The target is a bacterial protein containing a glycosyl transferase family 28 C-terminal domain.

Target sequence: MIFVTVGSRNYPFDRLFKRLDALYEDGTLTESMFAQIGTSTYKPKNYDFKEFVSPEEFVELIEKADIVVTHGASGSIMKALNAGKKVIAVTRLEKYGEHINDHQIQNNEAFSSNKYVLMADLELDDLGECFKKIYNGTADIVPWENKDPLAIVKMIDKFIQENW

The site is a mostly helical surface with adjoining loops, and the binder is a 124-residue nanobody. Numbering runs sequentially along each chain and follows no antibody scheme.

Starting nanobody: QVQLVESGGGLVQPGGSLRLSCVASGFIFRPDGINVMGWFRQAPGKEREGLSLIIDFDGTITSYSDSVKGRFTISRDNAKNTVYLQMNSLKPEDTAVYYCVALQFTPDEDYVYWGQGTQVTVSS

In silico complex, binder last:
């Protein structure tokens, strides 16, 4: 199962959900998906969705998933990685009214540069390729627990320093 | 509304001990996120220094800076929404304003909350 999350309360991310439908329509995706679409107004046609999930439902969906597609929120990325899931990070952009700024670019790049996630391009044009790399085992990613038990402490220290 | 209130600061002689408390009113633990509480300090004319964190993320992780490891102990009472810093073997260089911090990394947003600070003075 694929779990897609864009948070419970924010700006719409309709272009993600449209792209995901196109991937079902062209045959790239065939497995089941559950999407938390938040405030998005586009209604998926090829997969199950819900606007809001409880914190408990979120944890359950992460555990059930094989692949997690998430926007650039550190909480969802880290929860998925800690559960041993393959993560595709997608980026909300200010120019599309998806976020108040472009901070998700830097956040997703931080995880991607350490090879913890596959980061889709900013226009989502390679999203299908991200899925294919996971399915065929060629994704350039490493396990989250791989050899640095201080990784989370370092990320928290950096976040605190940046939000002083 | 989340509000952090520190207490337990004051004047103490070198070698003495103090216990700081921080009540995090309105801070609600998120099982779908990473929950962090901790302590920072800032001495006059210096940058703010991280001292210790308690991190809830697949179990509980504690960390300490090298400057306080072995002398300071962080602990938490979840029922009281309170984090503590036990400070032993205090030195004049520990003189600073001590700040409580609480963080949440959630599926929606990241949140940081700071206390107002409590003064600790280590002097003869």
């Amino acid at each position: 199962m694929i779990f897609v999350t864009v948070g419970s309360r924010n700006y719409p991310f309709d272009r993600l959900f449209k792209r995901l439908d196109a991937l079902y329509e062209d045959g790239t995706l065939t497995e089941s998906m559950f999407a938390q679409i938040g405030t998005s107004t586009y209604k998926p046609k090829n997969y199950d969705f819900k606007e809001f999930v409880s914190p408990e439902e979120f944890v359950e969906l992460i555990e059930k998933a094989d692949i997690v597609v998430t926007h650039g929120a550190s909480g969802s990325i880290m929860k998925a990685l800690n559960a041993g899931k393959k993560v595709i990070a997608v980026t909300r952009l200010e120019k599309y009214g998806e976020h108040i700024n472009d901070h998700q670019i830097q956040n997703n790049e931080a995880f991607s540069s350490n090879k913890y996630v596959l980061m889709a391009d900013l226009e989502l044009d390679d999203l299908g390729e991200c899925f294919k790399k996971i399915y065929n085992g060629t994704a350039d990613i490493v396990p989250w627990e791989n050899k640095d038990p201080l990784a989370i402490v370092k990320m928290i220290d950096k976040f605190i320093q940046e939000n002083w | 509304q989340v509000q952090l209130v520190e207490s337990g600061g004051g004047l103490v002689q070198p070698g003495g001990s103090l216990r700081l408390s921080c009540v995090a009113s309105g801070f609600i633990f998120r099982p779908d996120g990473i929950n962090v509480m901790g302590w920072f300090r800032q001495a006059p004319g210096k940058e703010r220094e991280g001292l210790s964190l308690i991190i809830d993320f697949d179990g509980t992780i504690t960390s300490y800076s090298d400057s306080v490891k072995g002398r300071f102990t962080i602990s938490r009472d979840n029922a009281k929404n309170t984090v503590y810093l036990q400070m032993n073997s205090l030195k004049p260089e520990d003189t600073a304003v001590y700040y409580c911090v609480a963080l949440q990394f959630t599926p929606d947003e990241d949140y940081v909350y700071w206390g107002q600070g409590t003064q600790v003075t280590v002097s003869s």

All structures and outcomes here are computed, and none is confirmed by experiment. Mutations are always in the binder, and each trial is compared with the current lead, initially the starting nanobody.

## Trial 1: D110L

Q: D110 in CDR3 rests against target F159. What's the binding verdict on D110L?

A: Unfavorable: much weaker predicted binding. Leucine only grazes F159. Binder L103 and V112 also lose F159, and binder L53 replaces W114 against target I160. The aspartate may help hold CDR3 in shape, and it stays.

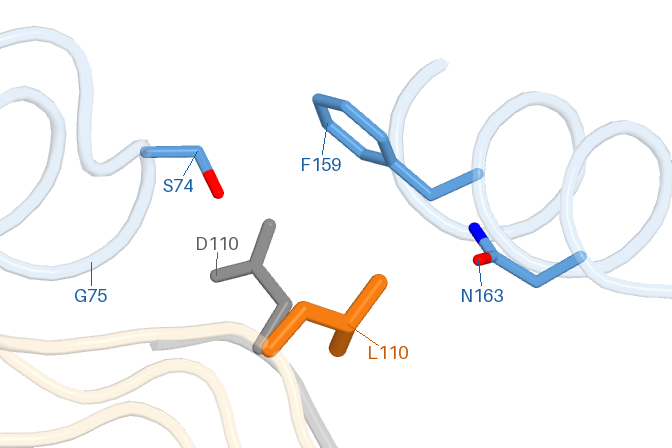
D110L near target S74 and F159, with the old side chain gray, the new one orange and target residues blue. In every panel, a dashed line is a polar contact in that particular model; a bond that most other predictions lack is treated as absent in the text.

## Trial 2: D58L/P107T

Q: D58 in CDR2 touches target N82, while P107 in CDR3 meets target F58 and hydrogen-bonds through its backbone to H71. Would D58L/P107T hurt binding?

A: Yes, it's predicted to hurt. L58 has no steady partner. T107 keeps proline's contacts and adds target S76 and K79, and CDR3 gains hydrogen bonds, but CDR1 loses its hold on target P55. One loop may gain at another's expense. Neither mutation is kept.

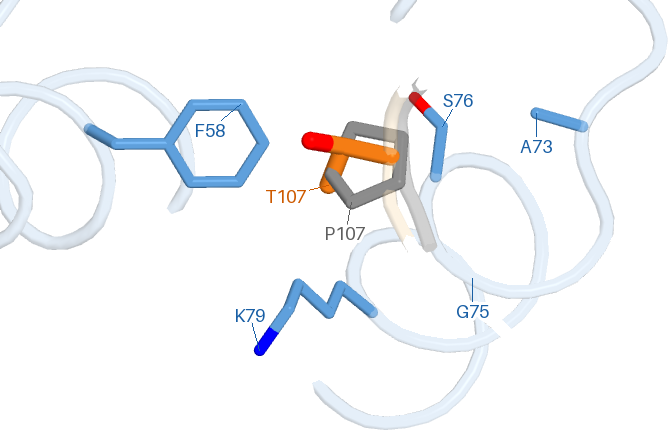
P107T beside target F58, S76 and K79.

## Trial 3: I61T

Q: I61 in CDR2 only brushes target I152 and V153. With I61T, is binding tightened or loosened?

A: Seemingly neither, in the prediction. Threonine meets target P149, while binder I55, F57 and D58 each give up a contact. The position appears peripheral, and the current lead is unchanged.

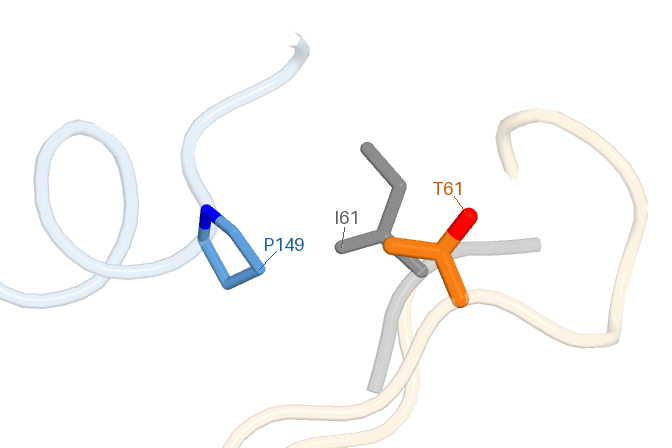
I61T near target P149, with the old binder laid onto the new pose.

## Trial 4: D58S/E109L

Q: Binder D58 touches target N82, and E109 in CDR3 skims target H99. If I introduce D58S/E109L, does binding go down?

A: Yes, predicted binding drops sharply. S58 makes no lasting contact, and L109 lies against target R9. Removing negative charges plausibly suits a site bearing R9 and K79 poorly, though neither mutation can be blamed alone. Both are discarded.

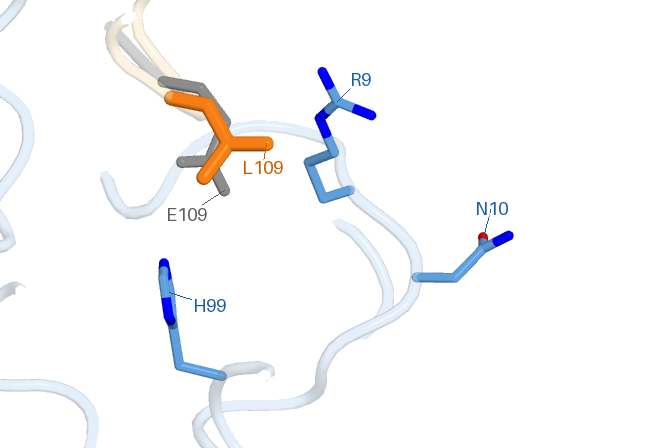
E109L beside target R9, N10 and H99.

## Trial 5: D58R/F105I

Q: Binder D58 meets target N82, and F105 in CDR3 nestles among target M78, I156 and F159. What's the verdict on D58R/F105I?

A: Unfavorable: far weaker computed binding. The binder cannot be placed reliably, so contacts offer no explanation. Isoleucine may underfill the ring's hydrophobic space, or arginine may be repelled by target K79. The current lead stands.

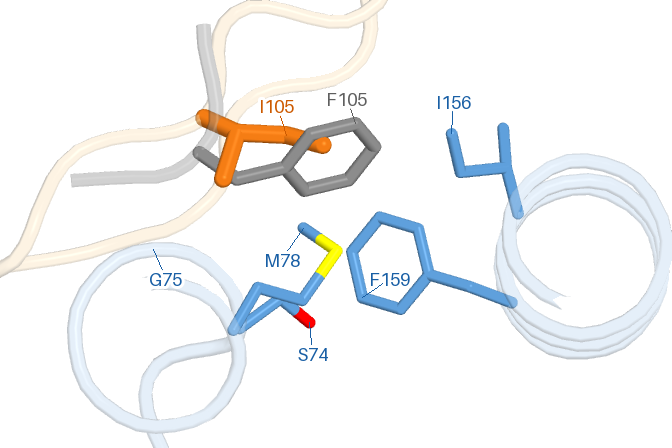
F105I with target M78, I156 and F159.

## Trial 6: I34L/E109R

Q: I34 in CDR1 contacts target G75, M78 and K79, while binder E109 just reaches target H99. Would I34L/E109R hurt how the binder sticks?

A: Yes, it's expected to hurt. L34 retains only M78, which binder F105 loses, and R109 sits close to target R9. Repulsion between these positive charges is a likely contributor, perhaps alongside disturbed packing. The pair is dropped.

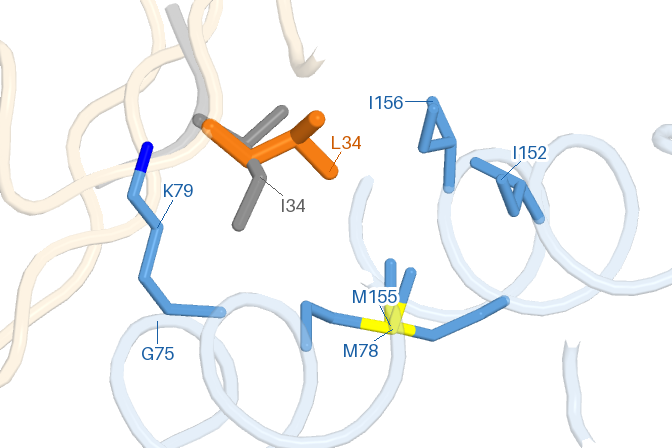
I34L near target G75, M78 and K79.

## Trial 7: L103F

Q: L103 in CDR3 leans on target F159 and I160. Does L103F tighten or loosen binding?

A: Neither, as modelled. The ring keeps both partners and adds target I156, while binder D58 loses target N82. Extra bulk seems tolerated here but unrewarded, so the mutation is not kept.

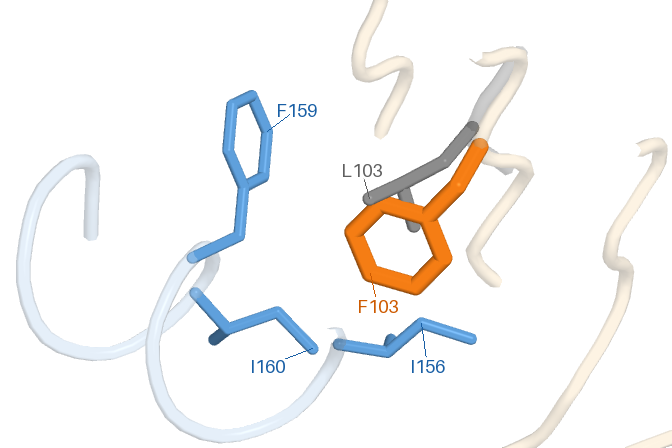
L103F beside target I156, F159 and I160.

## Trial 8: G33K/I34L

Q: In CDR1, G33 grazes target K79, and I34 meets target G75, M78 and K79. If I introduce G33K/I34L, does binding go down?

A: Yes, it drops in the prediction. K33 still only grazes K79, and L34 again keeps just M78. New contacts elsewhere, with target P55, E56 and S74, do not compensate. Both trials containing I34L fare worse, suggesting that leucine's shape fits poorly, although replacing a flexible glycine could also matter. Neither mutation is retained.

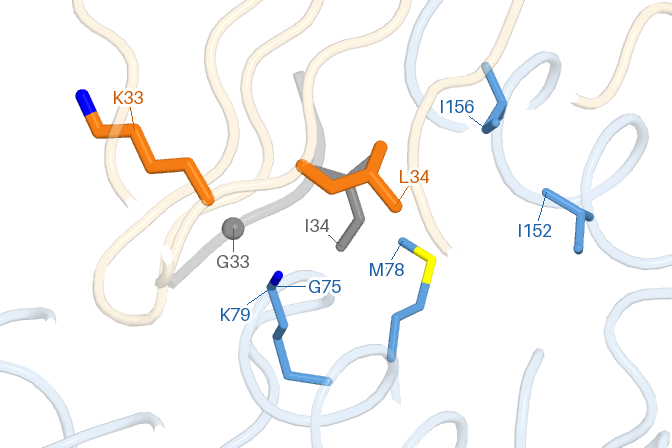
G33K/I34L near target G75, M78 and K79.

## Trial 9: F57W

Q: F57 in CDR2 sits among target M78, N82, W144 and I152. What's the binding verdict on F57W?

A: Indifferent: no real change is predicted. Tryptophan meets the same residues. Binder D110 gains a hydrogen bond to target S74, and binder D58 loses N82. The larger ring apparently adds little, and the current lead remains.

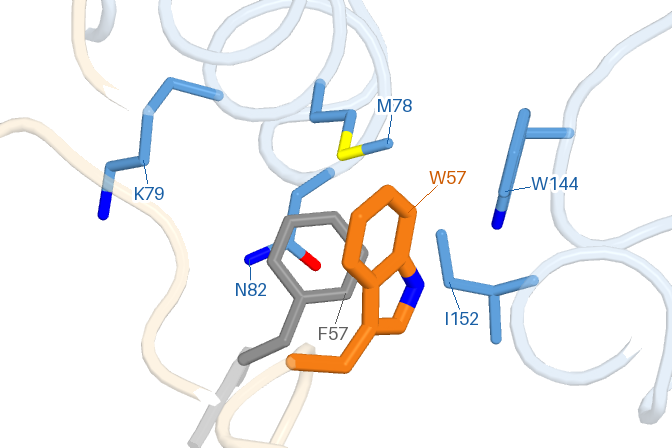
F57W among target M78, N82, W144 and I152.

## Trial 10: I55L

Q: I55 in CDR2 lies against target V153 and I156. Would I55L hurt binding?

A: No, likely no real effect, as computed. Leucine shifts to target I152, with the same changes at binder D110 and D58 as in trial 9. One hydrophobic contact seems to substitute for another, and the mutation is left out.

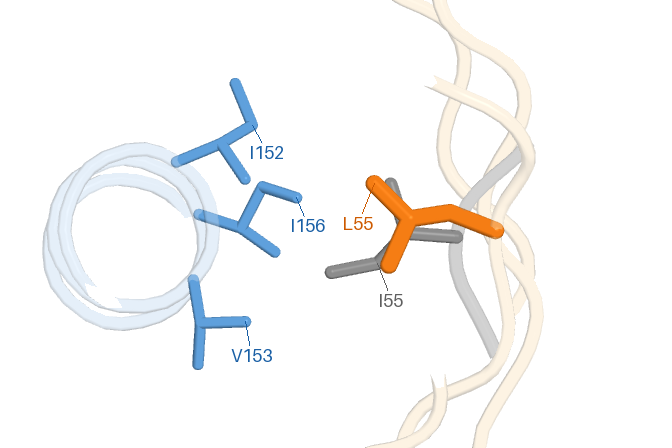
I55L beside target I152, V153 and I156.

## Trial 11: D108L

Q: D108 in CDR3 hydrogen-bonds to the backbone and side chain of target S8. With D108L, is binding tightened or loosened?

A: Loosened, by the look of the prediction. Leucine touches target G7, R9 and F52, but its side chain cannot form hydrogen bonds. This target loop probably prefers a polar partner, so D108 stays.

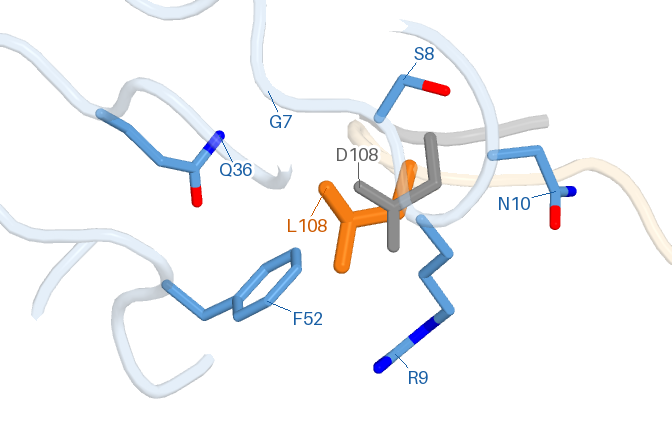
D108L near target G7, S8, R9 and F52.

## Trial 12: P31I/I34V

Q: In CDR1, P31 touches target P55 and forms a backbone hydrogen bond to K79, while I34 meets target G75, M78 and K79. If I introduce P31I/I34V, does binding go down?

A: No, predicted binding goes up. I31 preserves proline's interactions and extends to target E56 and V59, while V34 keeps only M78. Wider coverage of the helix may explain the gain, though neither mutation is tested alone. Valine loses the same contacts as leucine did, but retains isoleucine's branching next to the backbone, which may suit the position. This design becomes the current lead.

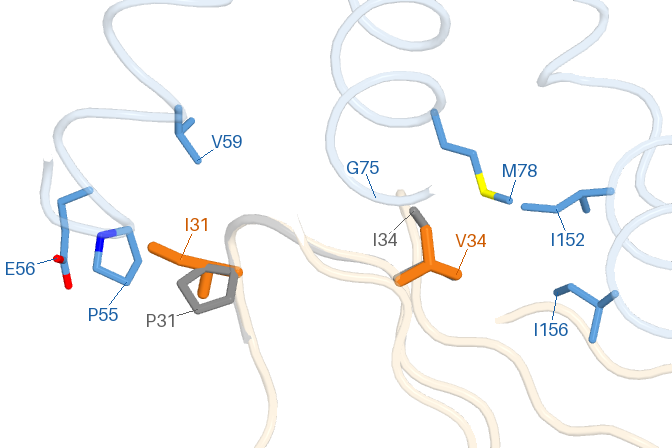
P31I/I34V with target P55, E56, V59 and M78.

## Trial 13: F105T/V112Y

Q: In the current lead's CDR3, F105 contacts target S74, I156 and F159, and V112 also touches F159. What's the verdict on F105T/V112Y?

A: Unfavorable: weaker modelled binding. T105 keeps only S74. Y112 still meets F159, but binder D110 loses it, and gains elsewhere fall short. Together with trial 5, this suggests that the hydrophobic patch needs the ring at 105, although neither trial isolates it. Both mutations are set aside.

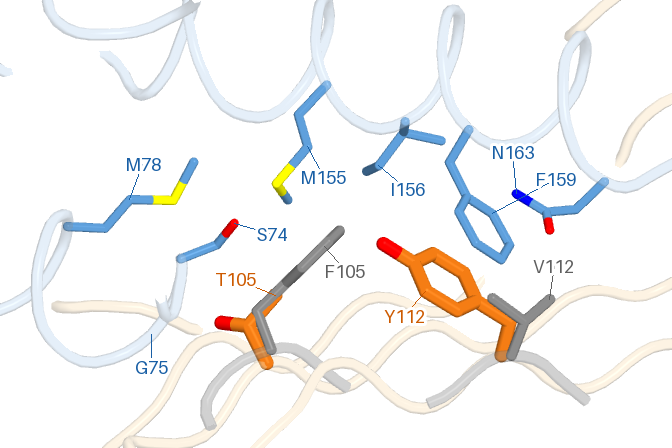
F105T/V112Y near target S74, I156 and F159.

## Trial 14: F57I

Q: Binder F57 still sits among target M78, N82, W144 and I152. Would F57I hurt how the binder sticks?

A: No, it's actually predicted to help. Isoleucine gives up W144 but adds target K79 and a backbone hydrogen bond to N82. Binder D58 forms a salt bridge with K79, while binder E109 loses contact with target R9. The smaller side chain may let CDR2 settle into these polar interactions. F57I joins the current lead.

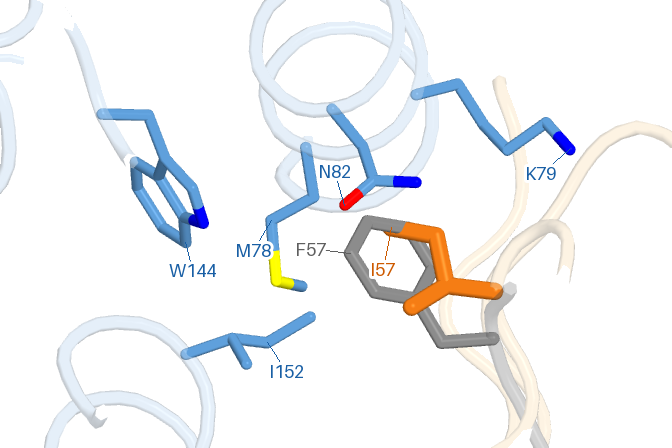
F57I beside target M78, K79, N82 and I152.

## Trial 15: L103A/V112A

Q: In CDR3, L103 contacts target F159 and I160, and V112 contacts F159. With L103A/V112A, is binding tightened or loosened?

A: Tightened, going by the prediction. The alanines keep the same partners. Framework F40 gains target D157 and W164, and binder E109 regains target R9. Trimming these side chains may let the target helix lie closer to the framework, though their separate shares are unknown. Both enter the current lead.

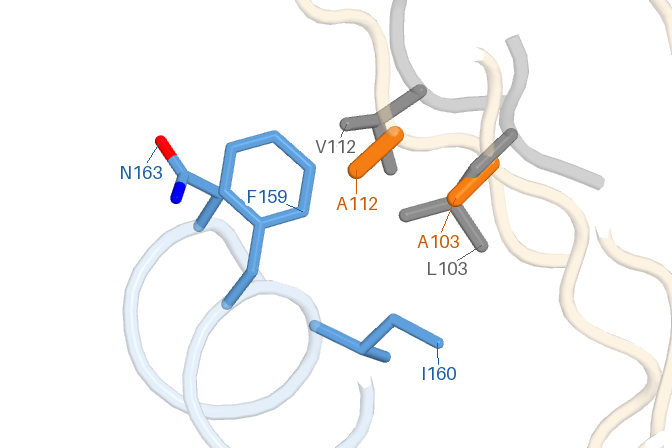
L103A/V112A beside target F159, I160 and N163.

## Trial 16: D32I/L53M

Q: D32 in CDR1 touches target P55 and F58, and L53 in CDR2 touches target I156. If I introduce D32I/L53M, does binding go down?

A: Yes, it's expected to drop. I32 keeps the same partners and M53 adds target V153, but binder I31 loses target P55, E56 and V59. A shift in CDR1 is a plausible cause, though it cannot be assigned to either mutation. Neither is adopted.

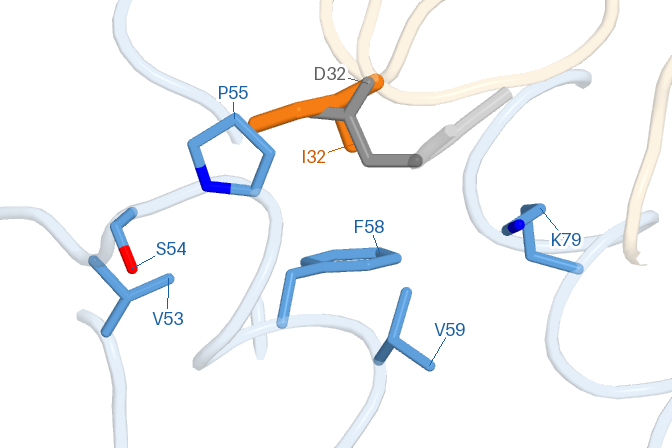
D32I near target P55, F58 and V59.

## The resulting design

The best design carries P31I/I34V/F57I/L103A/V112A. It is predicted to bind far better than the starting nanobody, and its interface is modelled with confidence.

Final sequence: QVQLVESGGGLVQPGGSLRLSCVASGFIFRIDGVNVMGWFRQAPGKEREGLSLIIDIDGTITSYSDSVKGRFTISRDNAKNTVYLQMNSLKPEDTAVYYCVAAQFTPDEDYAYWGQGTQVTVSS

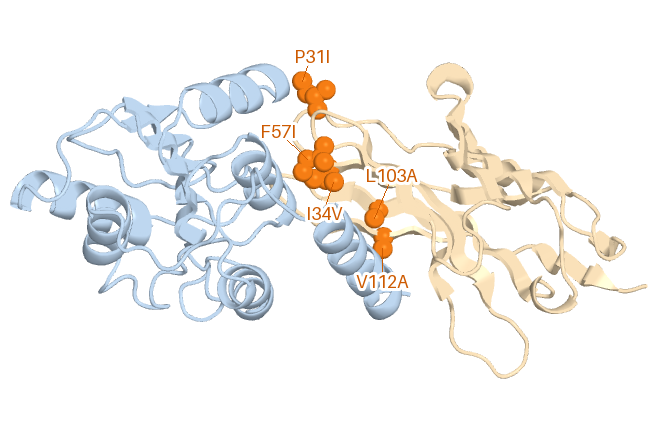
The whole final complex, with the target pale blue, the binder pale orange and side chains that differ from the start as orange spheres.

## What this target wants

The predictions favor a hydrophobic center over target M78, I156, F159 and I160, with aromatic F105 in the binder and small side chains at 103 and 112 together. Framework F40 and W114 extend this surface to target W164. In CDR1 they favor isoleucine at 31, spanning target P55, E56 and V59, paired with valine at 34. In CDR2, isoleucine at 57 does better than either aromatic residue tried.

Around that center they favor acidic binder residues. D58 pairs with target K79 and E109 with target R9, while D108 hydrogen-bonds to target S8 and D110 to target S74. Binder positions 55 and 61 tolerate the mutations tried, and extra bulk at 57 or 103 brings no predicted gain.

The clearest changes to avoid are leucines in place of D108 or D110. Evidence from paired mutations also argues against removing the charges at 58 and 109, shrinking F105, placing leucine at 34, or pulling binder residue 31 away from the helix that carries target P55.